A nanobody against a Clostridium LpdD-like protein

The target was an LpdD-like chaperone-like domain-containing protein from Clostridium, possibly a single domain of it. The site combined two helical stretches with neighbouring loops and strands.

Target sequence: MIKIERCYKNINIKLEAIFVGDDLCAVVTGGDKPHVGAISVYSKEEGIKTISLKNHKDYIIGEIFINSIKDSFNGNISVSCGIHIDNISKEQIEDIYECCNKIFQESKVELYKVTTNLNEVEK

Starting nanobody: EVQLVESGGGLVKPGGSLRLSCAASGFTLSKYNMAWFRQAPGKEREFVSAILADGDPLYADSVKGRFTISRDNAKNSLYLQMNSLRAEDTAVYYCARDERPAGERGRPYWVYWGQGTLVTVSS

The predicted pose of the binder on its target:
């Protein structure tokens, strides 16, 4: 299980992801009232497909996640996103993107640490 | 037959530099994701760095900005340039190869290992 949580300029953002076989299922939440705002799925053959609920902005984060890892990870990817801040400012939006990019780059490294074969390295 | 042979380890003072090499035979290095791991005495083997077949490098947080992974496809060799070395970098360093060629579906699965090269950082 990959779990990354960062607090950046009082904005808390969390990524949690599990492997489903060779595929990745992720949840990105943050702000004052985390929720489900959009769901995206990716495969190499079909590209990104997104379903957004009332707030179209959550899909931007999910698509950033997929685009951050799809070239270094060869499985299907799903991501559910819900970041909410009441009366969000333009500066807070930029801070969210910066924090998410840092979390997503760290998740690329975590994909390569979390293998079923790490225990065999001891020999 | 897949073989990985590490070299370049040794004794170095804090703040110094070393360059590790891993000579690969029995396969084309550029077709696989490759990695460096390390194991300090009494500790579990830990991820240091990877270079993906497309050339994209990944680093553990503890080495980012100080270590550089690279490869020379003509020499079929993997390298780790280690700068600003610290006592906590003391370990046996291992070269590893992913089980499957890059681009095949799945997460990394490190199954081929060298015998390791010792790096000691001490006054």
């Amino acid at each position: 299980m990959i779990k990354i949580e960062r607090c950046y300029k009082n904005i808390n953002i969390k990524l949690e992801a599990i492997f489903v076989g060779d595929d990745l299922c992720a949840v990105v939440t943050g702000g004052d009232k985390p929720h489900v705002g959009a769901i995206s799925v990716y495969s190499k053959e079909e590209g990104i497909k997104t379903i957004s609920l009332k707030n179209h902005k959550d899909y931007i984060i999910g698509e950033i996640f997929i685009n951050s890892i799809k070239d270094s990870f060869n499985g299907n990817i799903s991501v559910s996103c819900g970041i909410h801040i009441d009366n969000i400012s333009k500066e807070q939006i930029e801070d969210i993107y910066e924090c998410c990019n840092k979390i997503f780059q760290e998740s690329k490294v975590e994909l390569y640490k979390v293998t079923t074969n790490l225990n065999e390295v001891e020999k | 037959e897949v073989q990985l042979v590490e070299s370049g380890g040794g004794l170095v003072k804090p703040g110094g530099s070393l360059r590790l090499s891993c000579a690969a035979s029995g396969f084309t290095l550029s077709k696989y994701n490759m990695a460096w791991f390390r194991q300090a005495p009494g500790k579990e083997r830990e991820f240091v760095s990877a270079i993906l077949a497309d050339g994209d490098p990944l680093y553990a947080d503890s080495v980012k900005g100080r270590f550089t992974i690279s490869r020379d496809n003509a020499k079929n060799s993997l390298y780790l340039q280690m700068n600003s070395l610290r006592a906590e970098d003391t370990a046996v360093y291992y070269c590893a190869r992913d089980e499957r060629p890059a681009g095949e579906r799945g997460r990394p699965y490190w199954v081929y290992w060298g015998q390791g090269t010792l790096v000691t950082v001490s006054s």

All structures and effects on binding were computed, not measured. Numbering ran sequentially along each chain, without an antibody scheme, and residues belong to the binder unless I call them the target's.

At the start, framework Phe47 and CDR2 residues Leu52 and Leu58 gathered around target Tyr112, on a helix, while CDR3 reached from there toward target Phe19 and Asp23. Each variant was built on, and compared with, the best design so far, which I'll call the baseline.

The first substitution was Tyr109Arg, in CDR3, where tyrosine rested against target Asn117. The predicted outcome was a large improvement, and this became the baseline. Arginine formed a salt bridge with target Asp22, suggesting that this acidic loop suited a long, positive side chain.

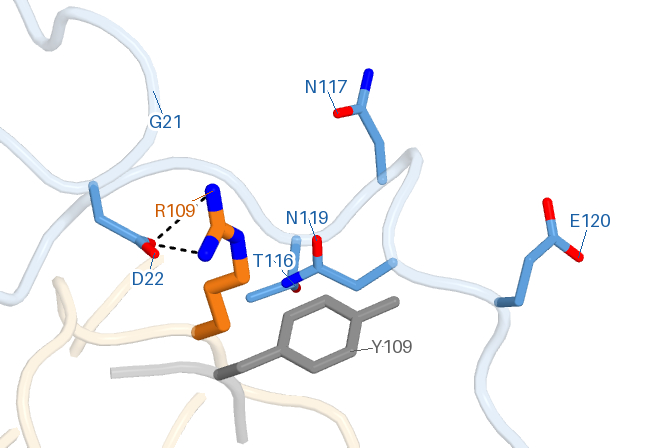
Tyr109Arg, with the old side chain gray, the new one orange, and target residues including Asp22 and Asn117 blue. Each close-up shows one of several predicted models, with close polar atoms joined by dashes; the description keeps to bonds found in a majority of the models.

Next came Glu104Arg + Arg107His + Arg109Tyr, all in CDR3. Glu104 grazed target Asn74, Arg107 lay against target Phe19, Asp22 and Phe73, and Arg109 held its salt bridge. The modelled hold was far looser. The bridge vanished, and His107 touched target Phe19, Val114 and Thr115. The departure from target Asp22 and Phe73 probably outweighed new backbone hydrogen bonds to target Asn74.

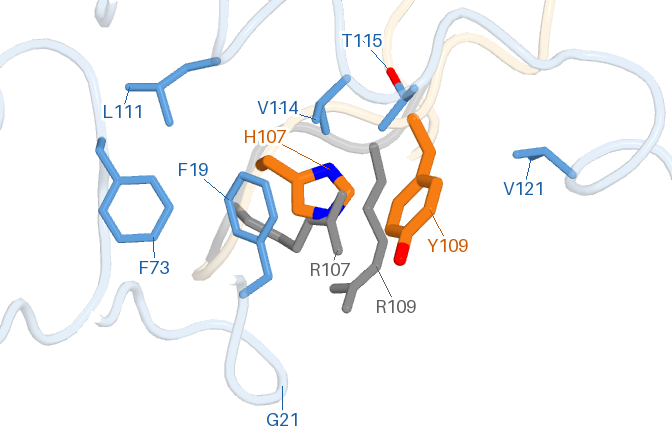
Arg107His + Arg109Tyr near target Phe19, Phe73 and Val114.

Asp54Asn + Asp56Glu + Arg105His spanned CDR2 and CDR3. Asp54 had no steady partner, while Asp56 and Arg105 formed salt bridges with target Lys108 and Asp23, respectively. The prediction was a gain of affinity, and all three were kept. Asn54 hydrogen-bonded to the backbone of target Asp71, and Glu56 preserved its bridge. His105 hydrogen-bonded to target Asp23 and nestled against target Gly75 and Asn76, while Gly106 gained a backbone bond to that glycine. Either loop could have contributed.

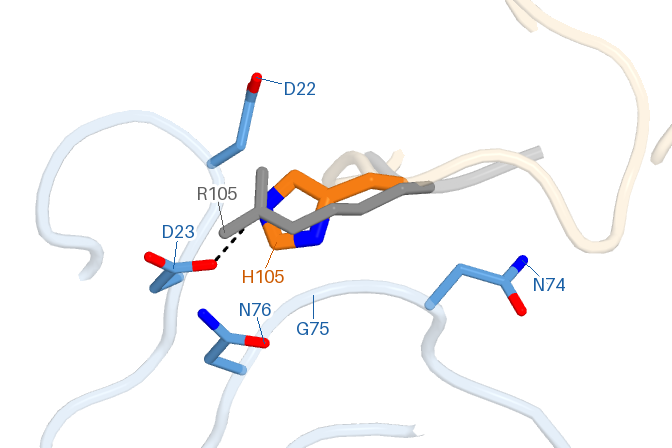
Arg105His near target Asp23, Gly75 and Asn76.

Arg107Phe replaced the arginine lying across target Phe19, Asp22 and Phe73. This variant was expected to bind far less avidly. Phenylalanine kept those neighbours, but backbone hydrogen bonds from position 107 to target Asp22 and from Gly106 to target Gly75 disappeared. Arginine's flexibility and charge may have helped seat the loop.

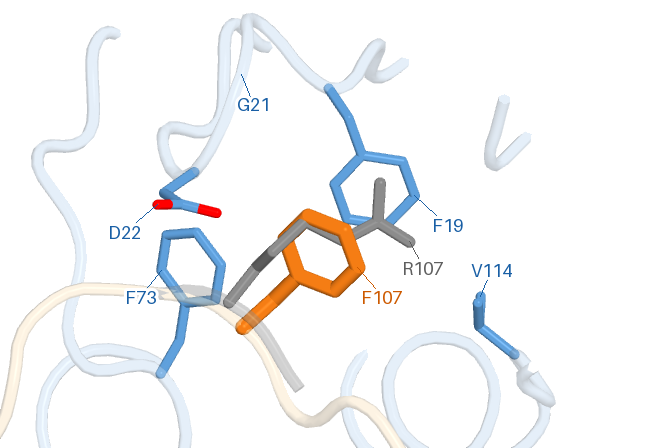
Arg107Phe near target Phe19, Asp22 and Phe73.

Asn33Met + Arg107Asn + Val111Asp changed that same arginine, a CDR1 asparagine touching target Tyr112, and a CDR3 valine without steady contacts. Computed binding declined sharply. No reliable pose emerged, so contacts could not explain why.

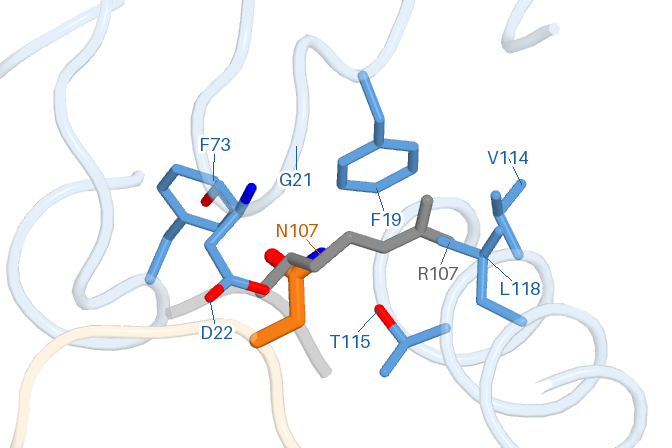
Arg107Asn near target Phe19, Asp22 and Phe73.

Ala102His altered a CDR3 residue that only brushed target Asn74. The predicted hold was about the same, and the baseline stood. Histidine merely skimmed target Asp71, Ser72 and Asn74, as might be expected at the interface's edge.

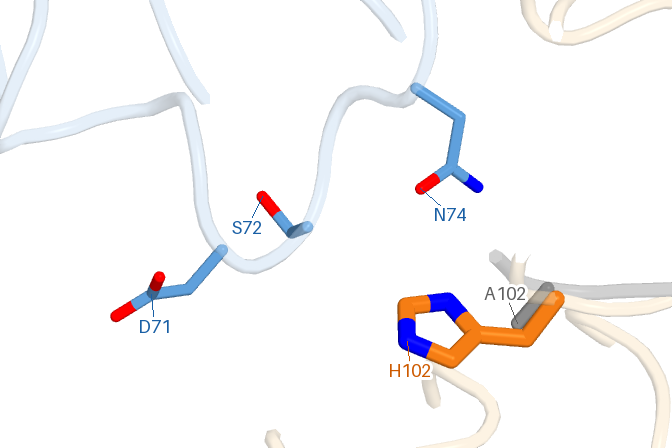
Ala102His near target Asp71, Ser72 and Asn74.

Glu56Asp + Gly103Gln + Arg107Tyr involved the bridge to target Lys108, a glycine grazing target Lys44 and Asn74, and the arginine over target Phe19. A large loss of affinity was predicted. Gln103's backbone bonded to target Asn74, but Asp56 made no bridge, and Tyr107, like phenylalanine, kept its packing without the backbone bond to target Asp22. Both losses may have mattered.

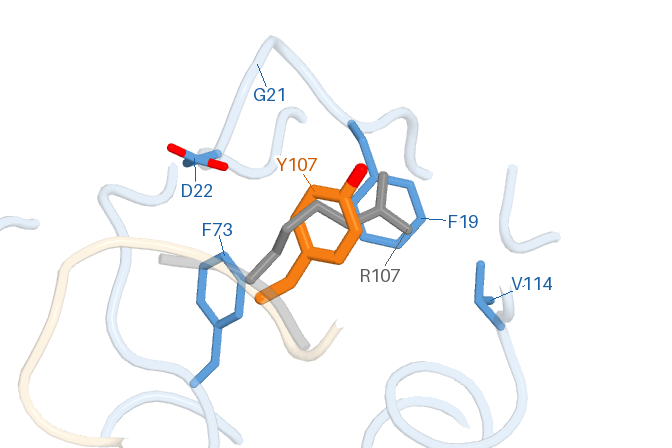
Arg107Tyr near target Phe19, Asp22 and Phe73.

Arg107Ser + Arg109Tyr + Trp110Tyr replaced the arginines contacting target Asp22, along with a tryptophan that leaned on target Tyr112 and hydrogen-bonded to its backbone. The variant was predicted to bind much less avidly. Its pose was too uncertain to interpret, and no single substitution could be blamed.

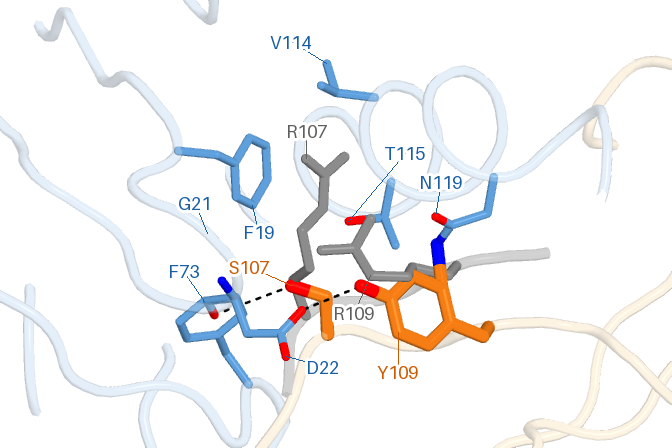
Arg107Ser + Arg109Tyr near target Phe19, Asp22 and Phe73.

Glu56Asp + Ala102Ile + Arg109Tyr changed the residues bridging to target Lys108 and Asp22, and the alanine beside target Asn74. The computed outcome was a decline. Ile102 remained peripheral, Tyr109 settled against target Thr116, and both salt bridges disappeared, which was the likeliest cause.

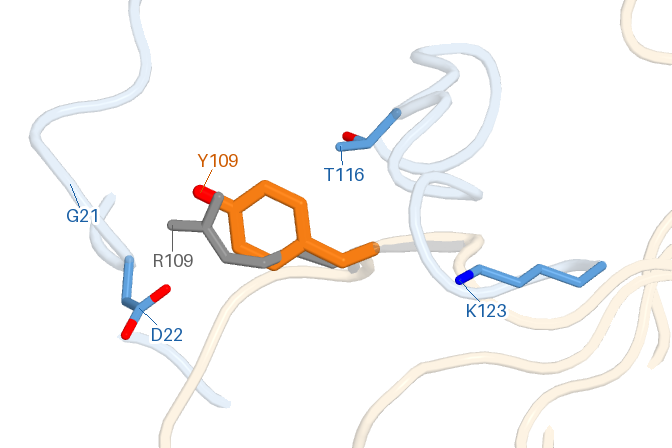
Arg109Tyr near target Asp22 and Thr116.

In Leu29Ile + Glu99Ser + His105Tyr, only the histidine had steady partners, target Asp23, Gly75 and Asn76. The modelled hold was neither noticeably tighter nor looser, so the baseline stayed. Ile29 in CDR1 and Ser99 in CDR3 remained unengaged. Tyr105 still hydrogen-bonded to target Asp23, suggesting that either polar ring could serve.

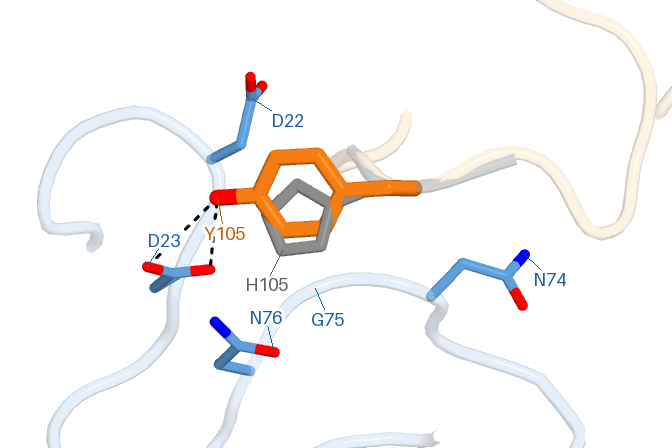
His105Tyr near target Asp22, Asp23 and Gly75.

Lys31Thr + Glu99Ser + Pro108Ile changed unengaged residues in CDR1 and CDR3, plus the proline tucked against target Phe73 and Tyr112. Predicted affinity fell steeply. Ile108 retained only the tyrosine contact, and Gly106 lost its bond to target Gly75. Proline's rigid ring may have been shaping the loop.

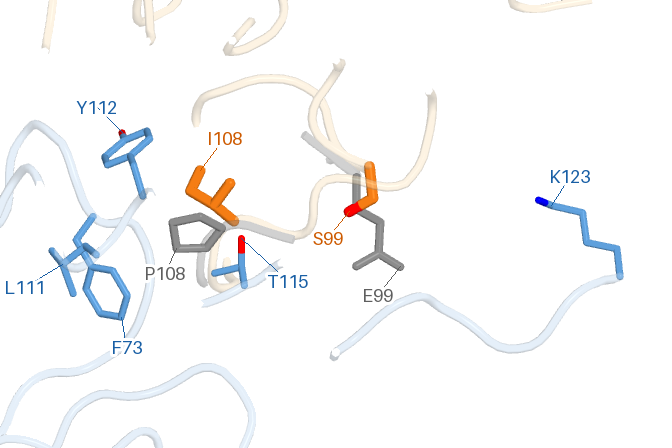
Pro108Ile + Glu99Ser, shown with target Phe73 and Tyr112.

His105Phe + Gly106Tyr + Pro108Phe replaced that proline, the histidine at target Asp23, and the glycine bonded to the backbone of target Asn74 and Gly75. Much less avid binding was expected. The pose shifted, with Phe105 and Tyr106 gathering at target Asn74 and Phe108 finding no steady partner. The larger rings probably did not fit the earlier arrangement.

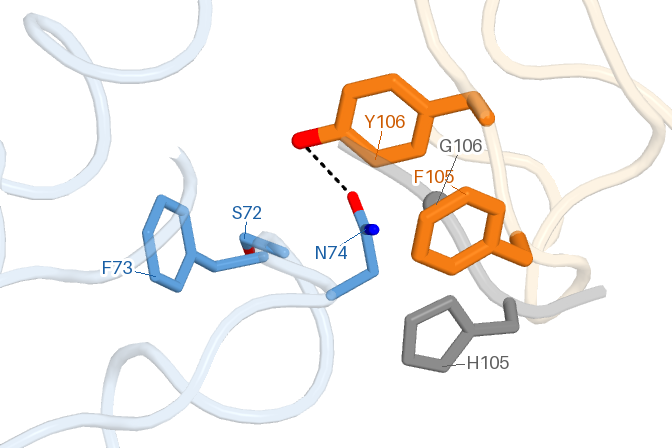
His105Phe + Gly106Tyr near target Ser72, Phe73 and Asn74, with the old binder laid onto the new pose.

His105Gln + Gly106His + Trp110Leu revisited that histidine and glycine, along with the tryptophan on target Tyr112. The predicted outcome was a large decline. The binder moved, and although His106 kept its backbone bonds, Gln105 lost target Asp23 and Leu110 lost the hydrogen bond to target Tyr112. Those polar contacts plausibly helped position CDR3.

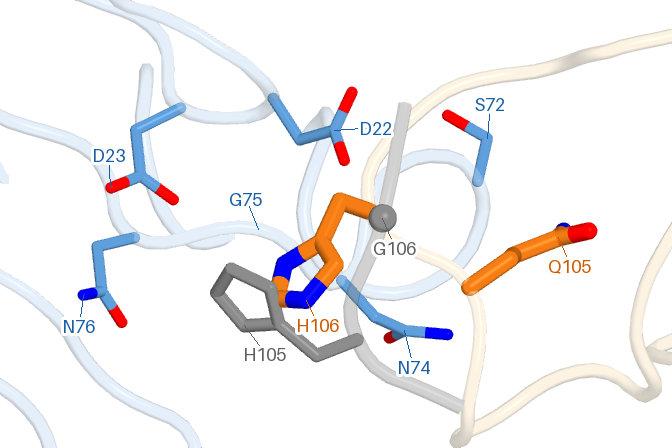
His105Gln + Gly106His near target Asp23, Asn74 and Gly75.

Gly103Tyr + His105Tyr + Arg107Tyr changed residues beside target Asn74, Asp23 and Phe19, respectively. The computed hold was much looser. Tyr103 hardly engaged, Tyr105 no longer bonded to target Asp23, and backbone bonds to target Asp22 and Gly75 disappeared. The resemblance to Arg107Phe suggested that position 107 contributed.

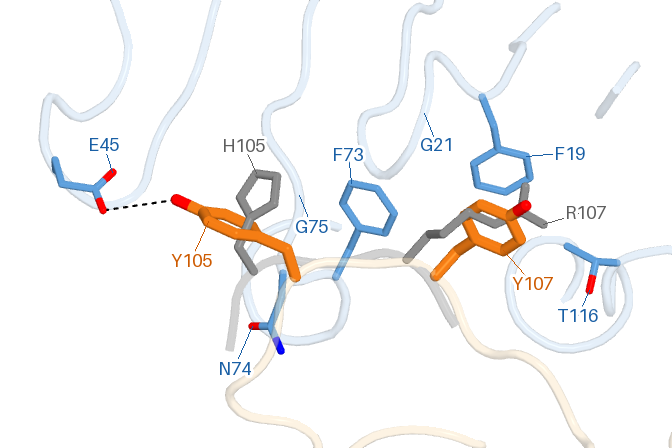
Arg107Tyr + His105Tyr near target Phe19, Phe73 and Gly75.

In Pro57Thr + Glu99Asp + Gly103Ser, the CDR2 proline and the glutamate lacked steady contacts, and the glycine grazed target Lys44 and Asn74. A gain of affinity was predicted, and this became the baseline. The backbones of Ala102, Ser103 and Glu104 now hydrogen-bonded to target Asn74, and Glu56 bonded to target Ser72. Thr57 and Asp99 remained unengaged, so the benefit may have come through loop shape, with no substitution isolated.

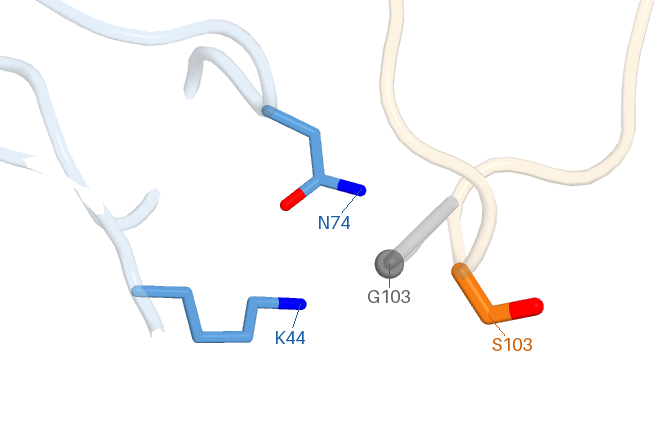
Gly103Ser near target Lys44 and Asn74.

Trp110Tyr exchanged the ring that rested on target Tyr112 and bonded to its backbone. This variant was expected to bind less avidly and was not kept. Tyrosine preserved the hydrogen bond but lost the packing, suggesting that tryptophan's broader surface mattered.

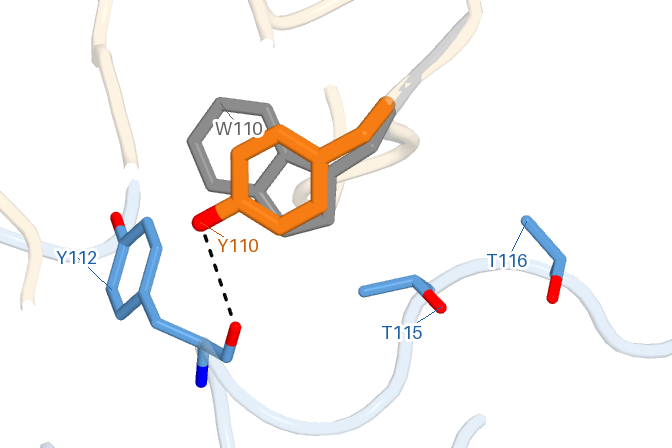
Trp110Tyr near target Tyr112, Thr115 and Thr116.

The best design overall carried Asp54Asn + Asp56Glu + Pro57Thr + Glu99Asp + Gly103Ser + Arg105His + Tyr109Arg. It had a confidently modelled interface and far better predicted binding than the start.

Final sequence: EVQLVESGGGLVKPGGSLRLSCAASGFTLSKYNMAWFRQAPGKEREFVSAILANGETLYADSVKGRFTISRDNAKNSLYLQMNSLRAEDTAVYYCARDDRPASEHGRPRWVYWGQGTLVTVSS

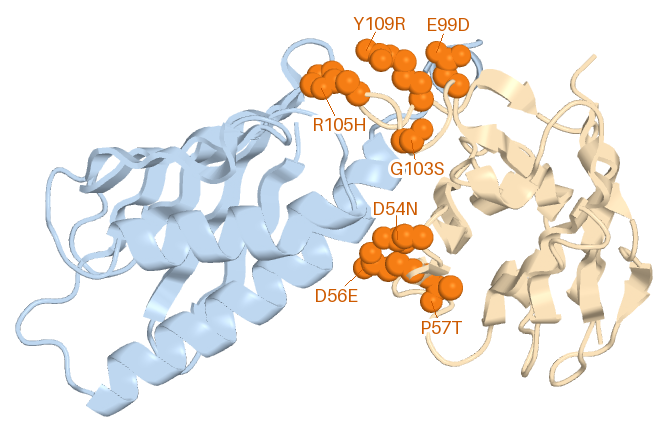
The final complex, with the target pale blue, the binder pale orange, and side chains differing from the start as orange spheres.

So what did this target want? The predictions favored arginines at 107 and 109, the first lying across target Phe19, Asp22 and Phe73, the second pairing with that aspartate. They also favored hydrophobic cover around target Tyr112, supplied by Trp110, Pro108 and the unvaried Phe47, Leu52 and Leu58. Single substitutions supported the choices at 107, 109 and 110.

Less directly, the predictions favored Asn54 and Glu56 facing target Asp71 and Lys108, a hydrogen-bonding ring at 105 for target Asp23, and small residues at 103 and 106 along target Asn74 and Gly75. They argued against aromatics at 107, losing the charge at 109, shrinking Trp110, or adding bulk at 106 and 108. Extra hydrogen bonds to target Asn74 never rescued a variant that had given up Arg107.